# Editing a minibinder against a Saprospira lipoprotein

The target, a lipoprotein from Saprospira or possibly one domain of it: MRIFIFLVLLLSLFACQKGQTVHSKWGQYSLQFPAPADSILQKDVEAYFYKSPDSIWEYQAACMQLSKEQQALSSDSLFEALLLGAALRLKPLSIQREEGPWPQKSKRYTLLGFDAAAVYELYRKEDKVYQLLIVNKQPQEVGPKEIEAFMGSFSLKEE

The starting binder, 63 residues long: MLEEILEKMKELFDEEELEEVEKVLEEFLEKVKDEVSEEEAEKILEAFLQLVYQWYKWMQGFD

Modelled complex:
Amino acid sequence: MRIFIFLVLLLSLFACQKGQTVHSKWGQYSLQFPAPADSILQKDVEAYFYKSPDSIWEYQAACMQLSKEQQALSSDSLFEALLLGAALRLKPLSIQREEGPWPQKSKRYTLLGFDAAAVYELYRKEDKVYQLLIVNKQPQEVGPKEIEAFMGSFSLKEE
Amino acid sequence: MLEEILEKMKELFDEEELEEVEKVLEEFLEKVKDEVSEEEAEKILEAFLQLVYQWYKWMQGFD
Repeated sequence: MRIFIFLVLLLSLFACQKGQTVHSKWGQYSLQFPAPADSILQKDVEAYFYKSPDSIWEYQAACMQLSKEQQALSSDSLFEALLLGAALRLKPLSIQREEGPWPQKSKRYTLLGFDAAAVYELYRKEDKVYQLLIVNKQPQEVGPKEIEAFMGSFSLKEE
Repeated sequence: MLEEILEKMKELFDEEELEEVEKVLEEFLEKVKDEVSEEEAEKILEAFLQLVYQWYKWMQGFD
């Protein structure tokens, strides 16, 4: 009796603290969410998202298949279009632009506003764009620990 | 066409948001006017706006 109860409690602790590594079917990428993520699969979009129980933290990863017309955009224009969409929703007071991990093929944006802070990272490869987003709705900075754990775990399958 | 996507954007964006979109469009057109034909610029601009529209709709679904 006592050993069984102890084992159940131990298993509950493991289940409550494990993150989830997502292996994308369409985008051929992987990354680690801080907890199990929900998924959306639609015609041209594969997305995964997690919202913390207190609704303060939101994590998103998505892969979008670009149309032929969208593929004609330069990477700068593609990323600025996606940034404009994010900015219209998040209503930031400032946006800091940085080079992403892939020179010329990635960008990182830090969005700071009254109601939220976010780090938004975009990657382009071939006919797809990949979007990584962390939002904190009690806006303190999204810190290096959260960035490294999430965006640092992002990996594209080469081939 | 450009007019068609702009009408769709009025369905989702308020006046301040549309002003910001128009500002970005003017900057984009100035940037590309000497590099591509008018027809190419219009197609690229339409693709740009369609990304903005689609992304905004997607982000609304996460709230």

The site combined a helical surface of the target, including Ala81, Leu82, Leu84, Gly85 and Leu88, with strands carrying Ile40, Phe49, Gln60, Tyr120 and Gln131. The binder's third helix lay across both, while its second helix touched the target's Leu84 and Leu88.

All structures and binding effects here are computed estimates that would need confirming by experiment. Each round edited the best design so far, called the reference.

## Round 1

Changing leucine 51 to glutamine and aspartate 63 to alanine left the binder about as sticky toward the target in the model. In the third helix, Leu51 had rested against the target's Gln70, Leu78 and Ala81, whereas glutamine lay against Met64. At the binder's tail, alanine gave up a salt bridge to the target's Arg89. Neither original side chain seemed essential, and the starting design remained the reference.

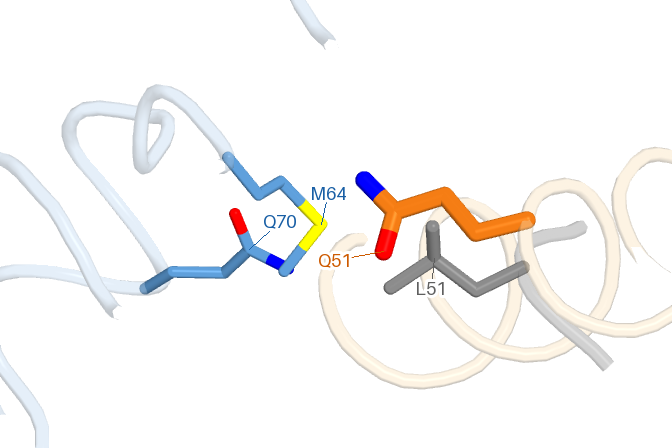
Leucine 51 to glutamine near the target's Met64 and Gln70, with the old binder laid onto the new pose; old side chains are gray, new ones orange and target residues blue. These views use one predicted model apiece and draw its polar contacts as dashes; the text follows the consensus of the predictions, so the two can differ.

## Round 2

Following phenylalanine 28 to tyrosine and methionine 59 to glutamine, predicted affinity increased. In the second helix, Phe28 had only grazed the target's Ser77, but tyrosine packed against it and added a hydrogen bond, which its hydroxyl makes possible. In the third helix, Met59 had leaned on the target's Arg89, while glutamine lightly touched Arg89 and Gln60. The new bond was a plausible source of the gain, though neither edit was tried alone. Both were carried forward.

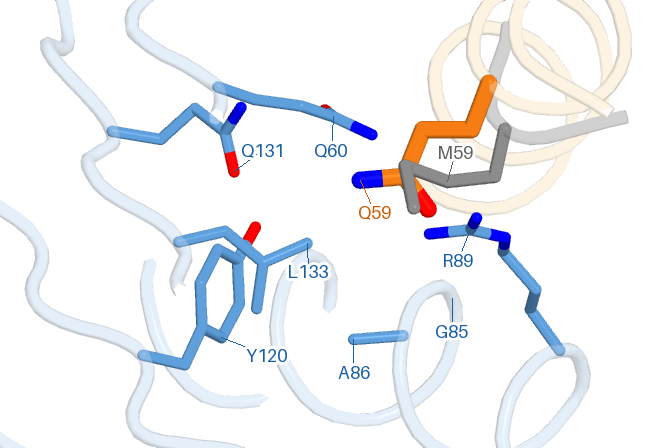
Methionine 59 to glutamine, with the target's Gln60, Ala86 and Arg89.

## Round 3

The edit of tyrosine 56 to histidine was expected to leave affinity intact. The smaller ring, in the third helix, kept tyrosine's contacts with the target's Leu88 and Arg89, and both touched Gly85 and hydrogen-bonded to its backbone. An extra bond need not help, since polar groups must shed water to form it. Tyrosine stayed.

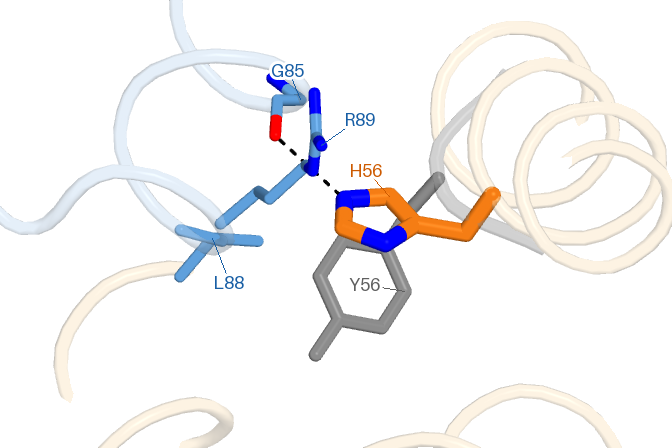
Tyrosine 56 to histidine, with the target's Gly85, Leu88 and Arg89.

## Round 4

After tryptophan 55 to glutamine, the binder showed a predicted gain in affinity over the reference. In the reference's third helix, Trp55 had contacted the target's Leu82 and hydrogen-bonded to Tyr120. Glutamine kept both interactions, fitted against Gly85 and Ala86, and bonded to Gln131 and the backbone of Leu82. A slim amide that both donates and accepts hydrogen bonds probably suited this partly polar spot better than a bulky ring. This design became the reference.

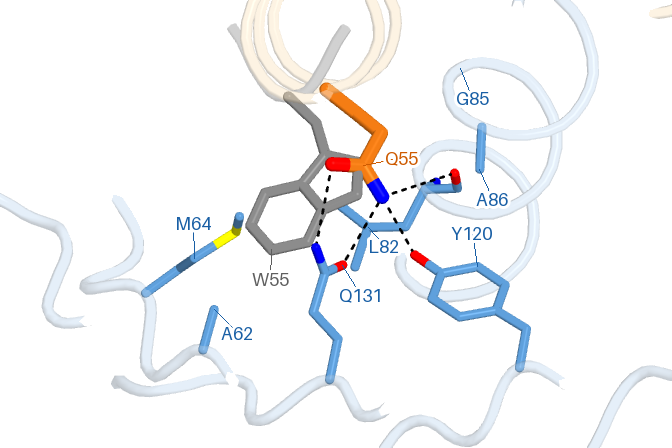
Tryptophan 55 to glutamine, with the target's Leu82, Tyr120 and Gln131.

## Round 5

In the model, tyrosine 56 to arginine with aspartate 63 to glycine made the binder no more or less sticky. Arginine still covered the target's Leu88 but lost tyrosine's contacts with Gly85 and Arg89. Glycine, like the reference's Asp63, merely brushed Arg89. Arginine's long carbon stem may have stood in for the ring. Neither edit was kept.

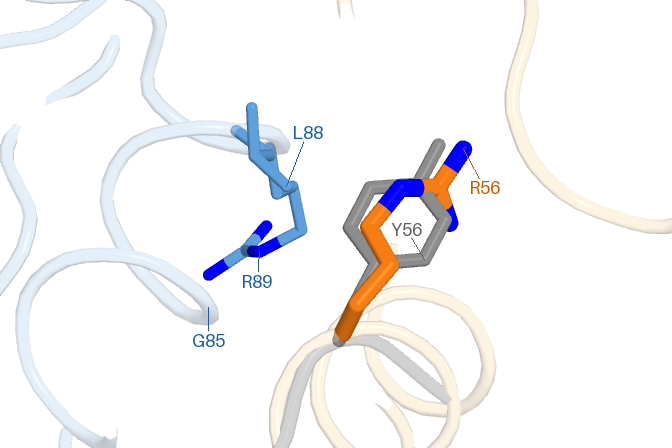
Tyrosine 56 to arginine, with the target's Gly85, Leu88 and Arg89.

## Round 6

Following valine 21 to lysine and glutamine 59 to tyrosine, predicted affinity decreased sharply. Val21, in the second helix, had sat just within reach of the target's Leu84 and Leu88. Gln59 had hydrogen-bonded to the target's Gln60 and contacted Ala86 and Arg89. The variant could not be placed reliably on the target, so its contacts offered no explanation. A charge beside leucines or a crowding ring could have been responsible, and both edits were dropped.

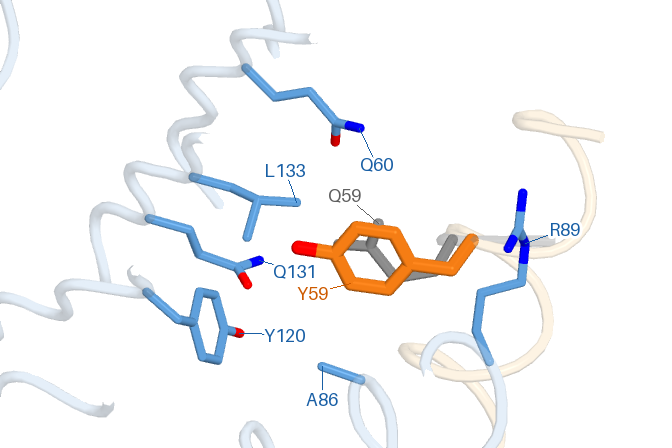
Glutamine 59 to tyrosine, with the target's Gln60, Ala86 and Arg89.

## Round 7

Changing aspartate 63 to asparagine was expected to preserve affinity. The neutral amide settled against the target's Arg89, which aspartate had scarcely reached, while the binder's Gln55 lost its backbone bond to the target's Leu82. A negative charge at the tail appeared dispensable, but the reference stood.

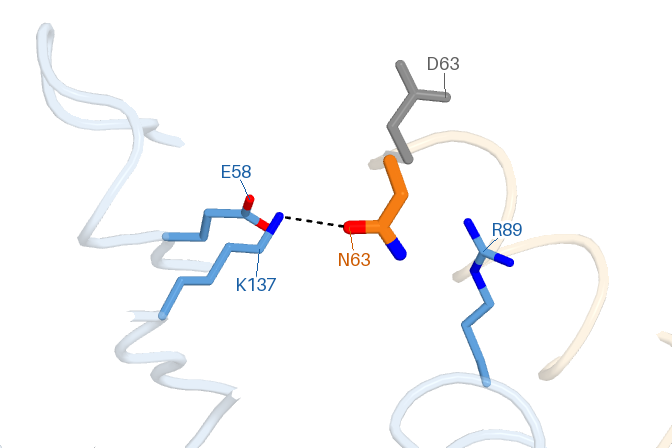
Aspartate 63 to asparagine, with the target's Glu58, Arg89 and Lys137.

## Round 8

After leucine 51 to valine and valine 52 to phenylalanine, the binder showed a large predicted loss in affinity. Valine at 51 kept the target's Ala81 and Leu82 but exchanged Leu78 for Gln70. Val52 had nestled against the target's Ala81 and Leu84, whereas phenylalanine reached to Gly85 and Leu88. The binder's Phe13 and Glu17 both lost contact with that leucine, and Glu17 lost its salt bridge to the target's Lys91. The ring may have displaced them, though the edit at 51 could also have contributed. The pair was discarded.

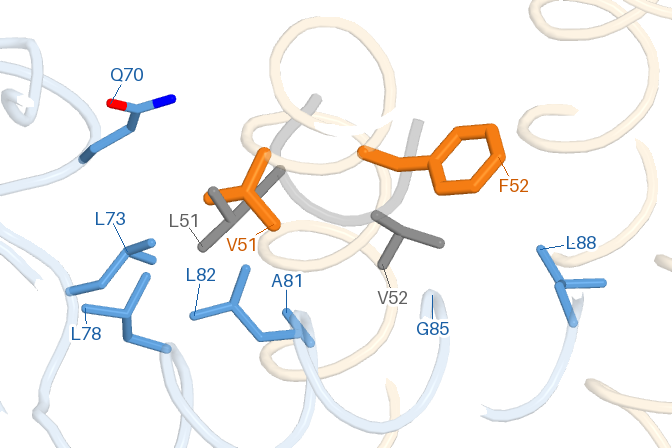
Leucine 51 to valine and valine 52 to phenylalanine, with the target's Leu78, Ala81, Gly85 and Leu88.

## Round 9

Shortening glutamine 54 to asparagine left the modelled binder about equally sticky. From the third helix, Gln54 had hydrogen-bonded to the target's Gln70, which the shorter amide hardly reached. The binder's Leu51 shifted its contact from the target's Leu82 to Gln70. The lost bond seemed to matter little, and glutamine was retained.

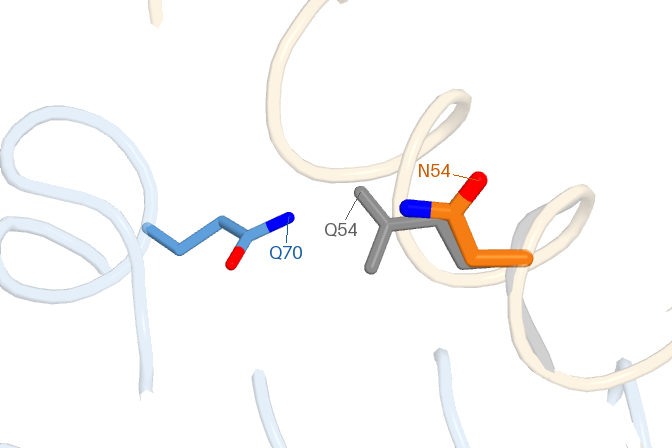
Glutamine 54 to asparagine, with the target's Gln70.

## Round 10

Following glutamate 20 to aspartate and glutamine 59 to phenylalanine, predicted affinity decreased. In the second helix, aspartate largely withdrew from the target's Leu88, which Glu20 had contacted. Phenylalanine added contacts with the target's Tyr120 and Leu133 but could not keep the hydrogen bond to Gln60. The binder's Gln55 also lost its backbone bond to the target's Leu82. As in round 6, a ring at 59 accompanied a loss, suggesting a poor fit, although it was never tried alone. The reference was unchanged.

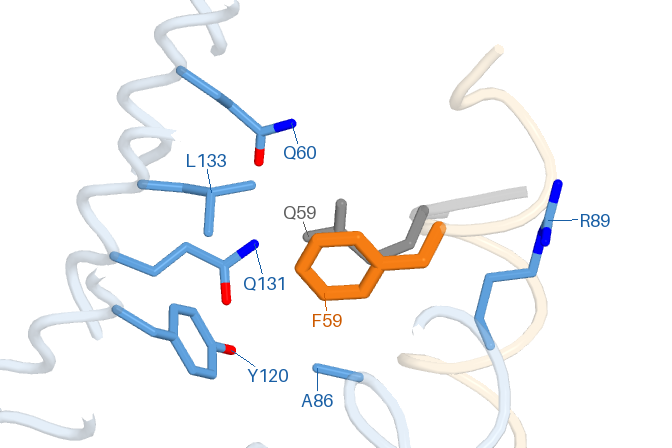
Glutamine 59 to phenylalanine, with the target's Gln60, Tyr120 and Leu133.

## Round 11

The edit of phenylalanine 13 to tryptophan was expected to leave affinity much as it was. From the loop after the first helix, either ring rested on the target's Leu88. Elsewhere, the binder's Gln59 gained a hydrogen bond while Tyr28 and Gln55 each lost one. The larger ring brought no evident advantage and was not kept.

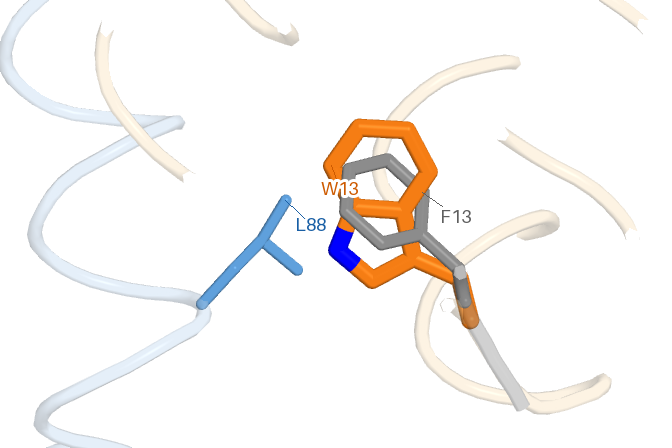
Phenylalanine 13 to tryptophan, with the target's Leu88.

## Round 12

After valine 52 to methionine and phenylalanine 62 to glutamine, the binder showed a predicted loss in affinity. Methionine touched the same target residues as valine, Ala81 and Leu84. At the end of the third helix, Phe62 had spread over the target's Ile40, Phe49 and Gln60, with a backbone hydrogen bond to Lys51. Glutamine retained only Phe49. Uncovering this partly hydrophobic strand surface was the likelier cost, though the edits were not separated. Both were set aside.

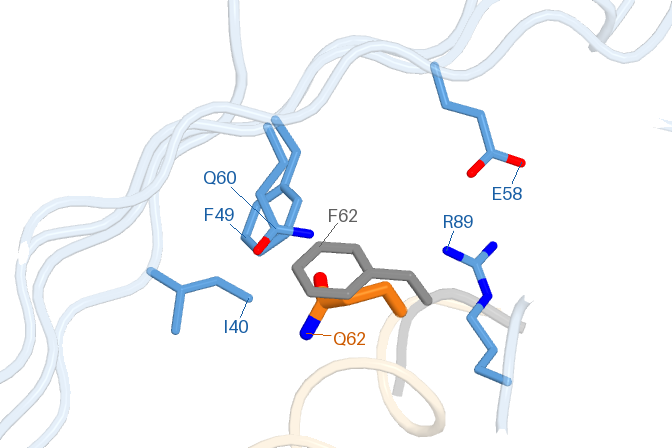
Phenylalanine 62 to glutamine, with the target's Ile40, Phe49 and Gln60.

## Round 13

In the model, glutamine 55 to leucine with tryptophan 58 to leucine made the binder less sticky. Leucine at 55 kept glutamine's packing but none of its hydrogen bonds. One helical turn along, Trp58 had spanned the target's Ile40, Val45, Ala47 and Met64 and bonded to Gln60, whereas leucine reached only Val45. Either the lost bonds or the reduced coverage could explain the result, and neither edit was adopted.

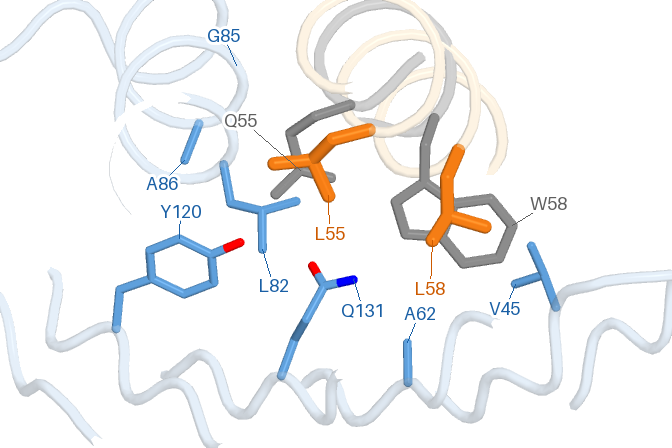
Glutamine 55 to leucine and tryptophan 58 to leucine, with the target's Val45, Leu82, Tyr120 and Gln131.

## Round 14

Following tyrosine 56 to valine and aspartate 63 to asparagine, predicted affinity decreased. Valine touched the target's Gly85 but fell short of Leu88 and Arg89, while Asn63 only grazed Lys51. The binder's Gln55 lost its bonds to the target's Leu82 and Gln131. Asparagine alone had been neutral in round 7, which pointed to valine. Tyrosine, histidine and arginine had all reached Leu88, so that reach probably mattered. The reference stood.

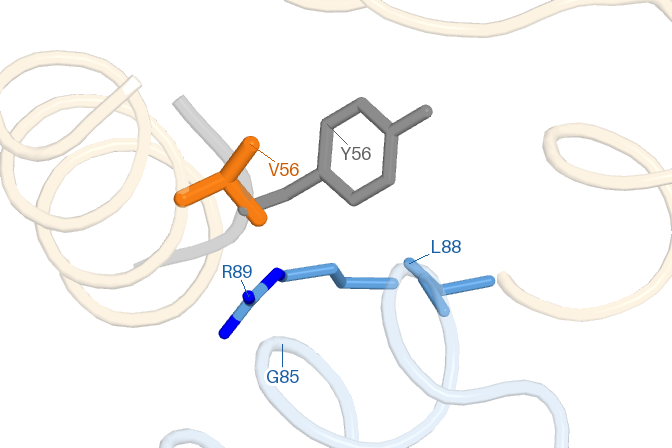
Tyrosine 56 to valine, with the target's Gly85, Leu88 and Arg89.

## Round 15

Changing phenylalanine 13 to isoleucine was expected to raise affinity. Phenylalanine had rested on the target's Leu88, but isoleucine made no lasting contact with the target. Instead, the binder's Val21 closed onto that leucine, Leu51 met the target's Gln70, and Gln59 bonded to Arg89. Since tryptophan had not helped here, removing the ring may have let the helices settle more favorably. The edit was carried forward.

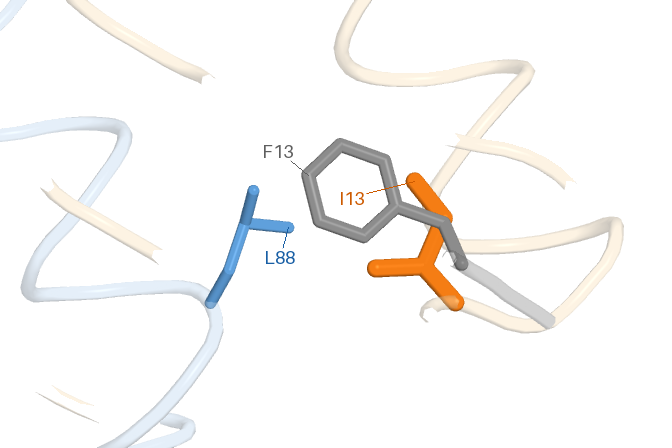
Phenylalanine 13 to isoleucine, with the target's Leu88.

## Round 16

After leucine 12 to isoleucine and phenylalanine 48 to tryptophan, the binder showed a predicted gain in affinity. Position 12, in the first helix, had no stable target contact either way. In the third helix, Phe48 had lain on the target's Ser77, Glu80 and Ala81. Tryptophan traded Glu80 for Leu73 and Leu84 and hydrogen-bonded to the backbone of Ser77. Its broad ring and NH donor plausibly explained the gain, though an indirect effect of Ile12 could not be excluded. Both entered the reference.

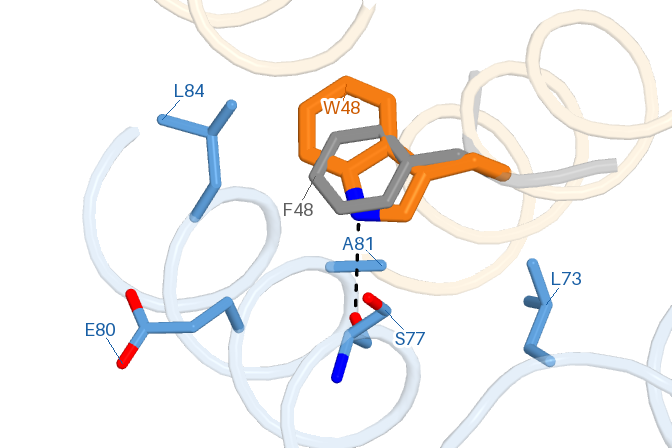
Phenylalanine 48 to tryptophan, with the target's Leu73, Ser77, Ala81 and Leu84.

## Round 17

In the model, glutamate 22 to lysine with valine 24 to alanine made the binder stickier. Both positions lay in the second helix. Neither side chain at 22 engaged the target consistently, and alanine loosened Val24's contact with the target's Leu84. The contacts did not explain the gain. Both edits were kept.

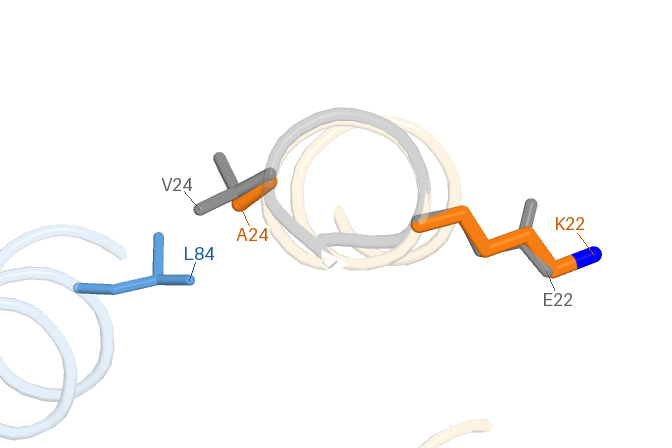
Valine 24 to alanine and glutamate 22 to lysine, with the target's Leu84.

## What this target wants from a binder

The design from round 17 was the best overall, with a confidently modelled interface and far better predicted binding than the start.

Its sequence: MLEEILEKMKEIIDEEELEEVKKALEEYLEKVKDEVSEEEAEKILEAWLQLVYQQYKWQQGFD

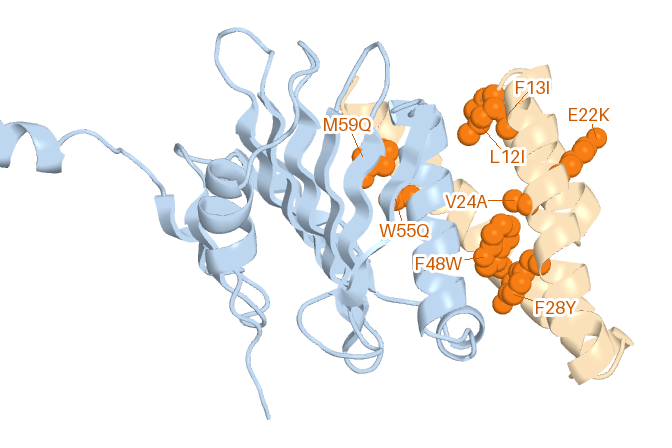
The final complex, with the target pale blue, the binder pale orange and side chains that differ from the start as orange spheres.

The predictions favored an interface carried by the binder's third helix, with large aromatics on the broader target surfaces: Trp48 by Leu73, Ser77 and Leu84, and Trp58 and Phe62 over the strands around Ile40. Between them, they favored a compact Val52 against the target's Ala81, a side chain at 56 long enough to reach Leu88, and hydrogen-bonding glutamines at 55 and 59, facing Tyr120 and Gln131, and Gln60 and Arg89, respectively. Gln55 and a nonaromatic Ile13 had the clearest support, each having helped alone.

From the second helix, the favored design placed Tyr28 on the target's Ser77, Val21 on Leu88 and Glu17 opposite Lys91. Binder positions 54 and 63 tolerated change, and 51 accepted glutamine.

The predictions argued against a short side chain at 56 and, from paired edits only, against rings at 59, extra bulk at 52, lysine at 21, leucine at 55 and losing the aromatics at 58 or 62.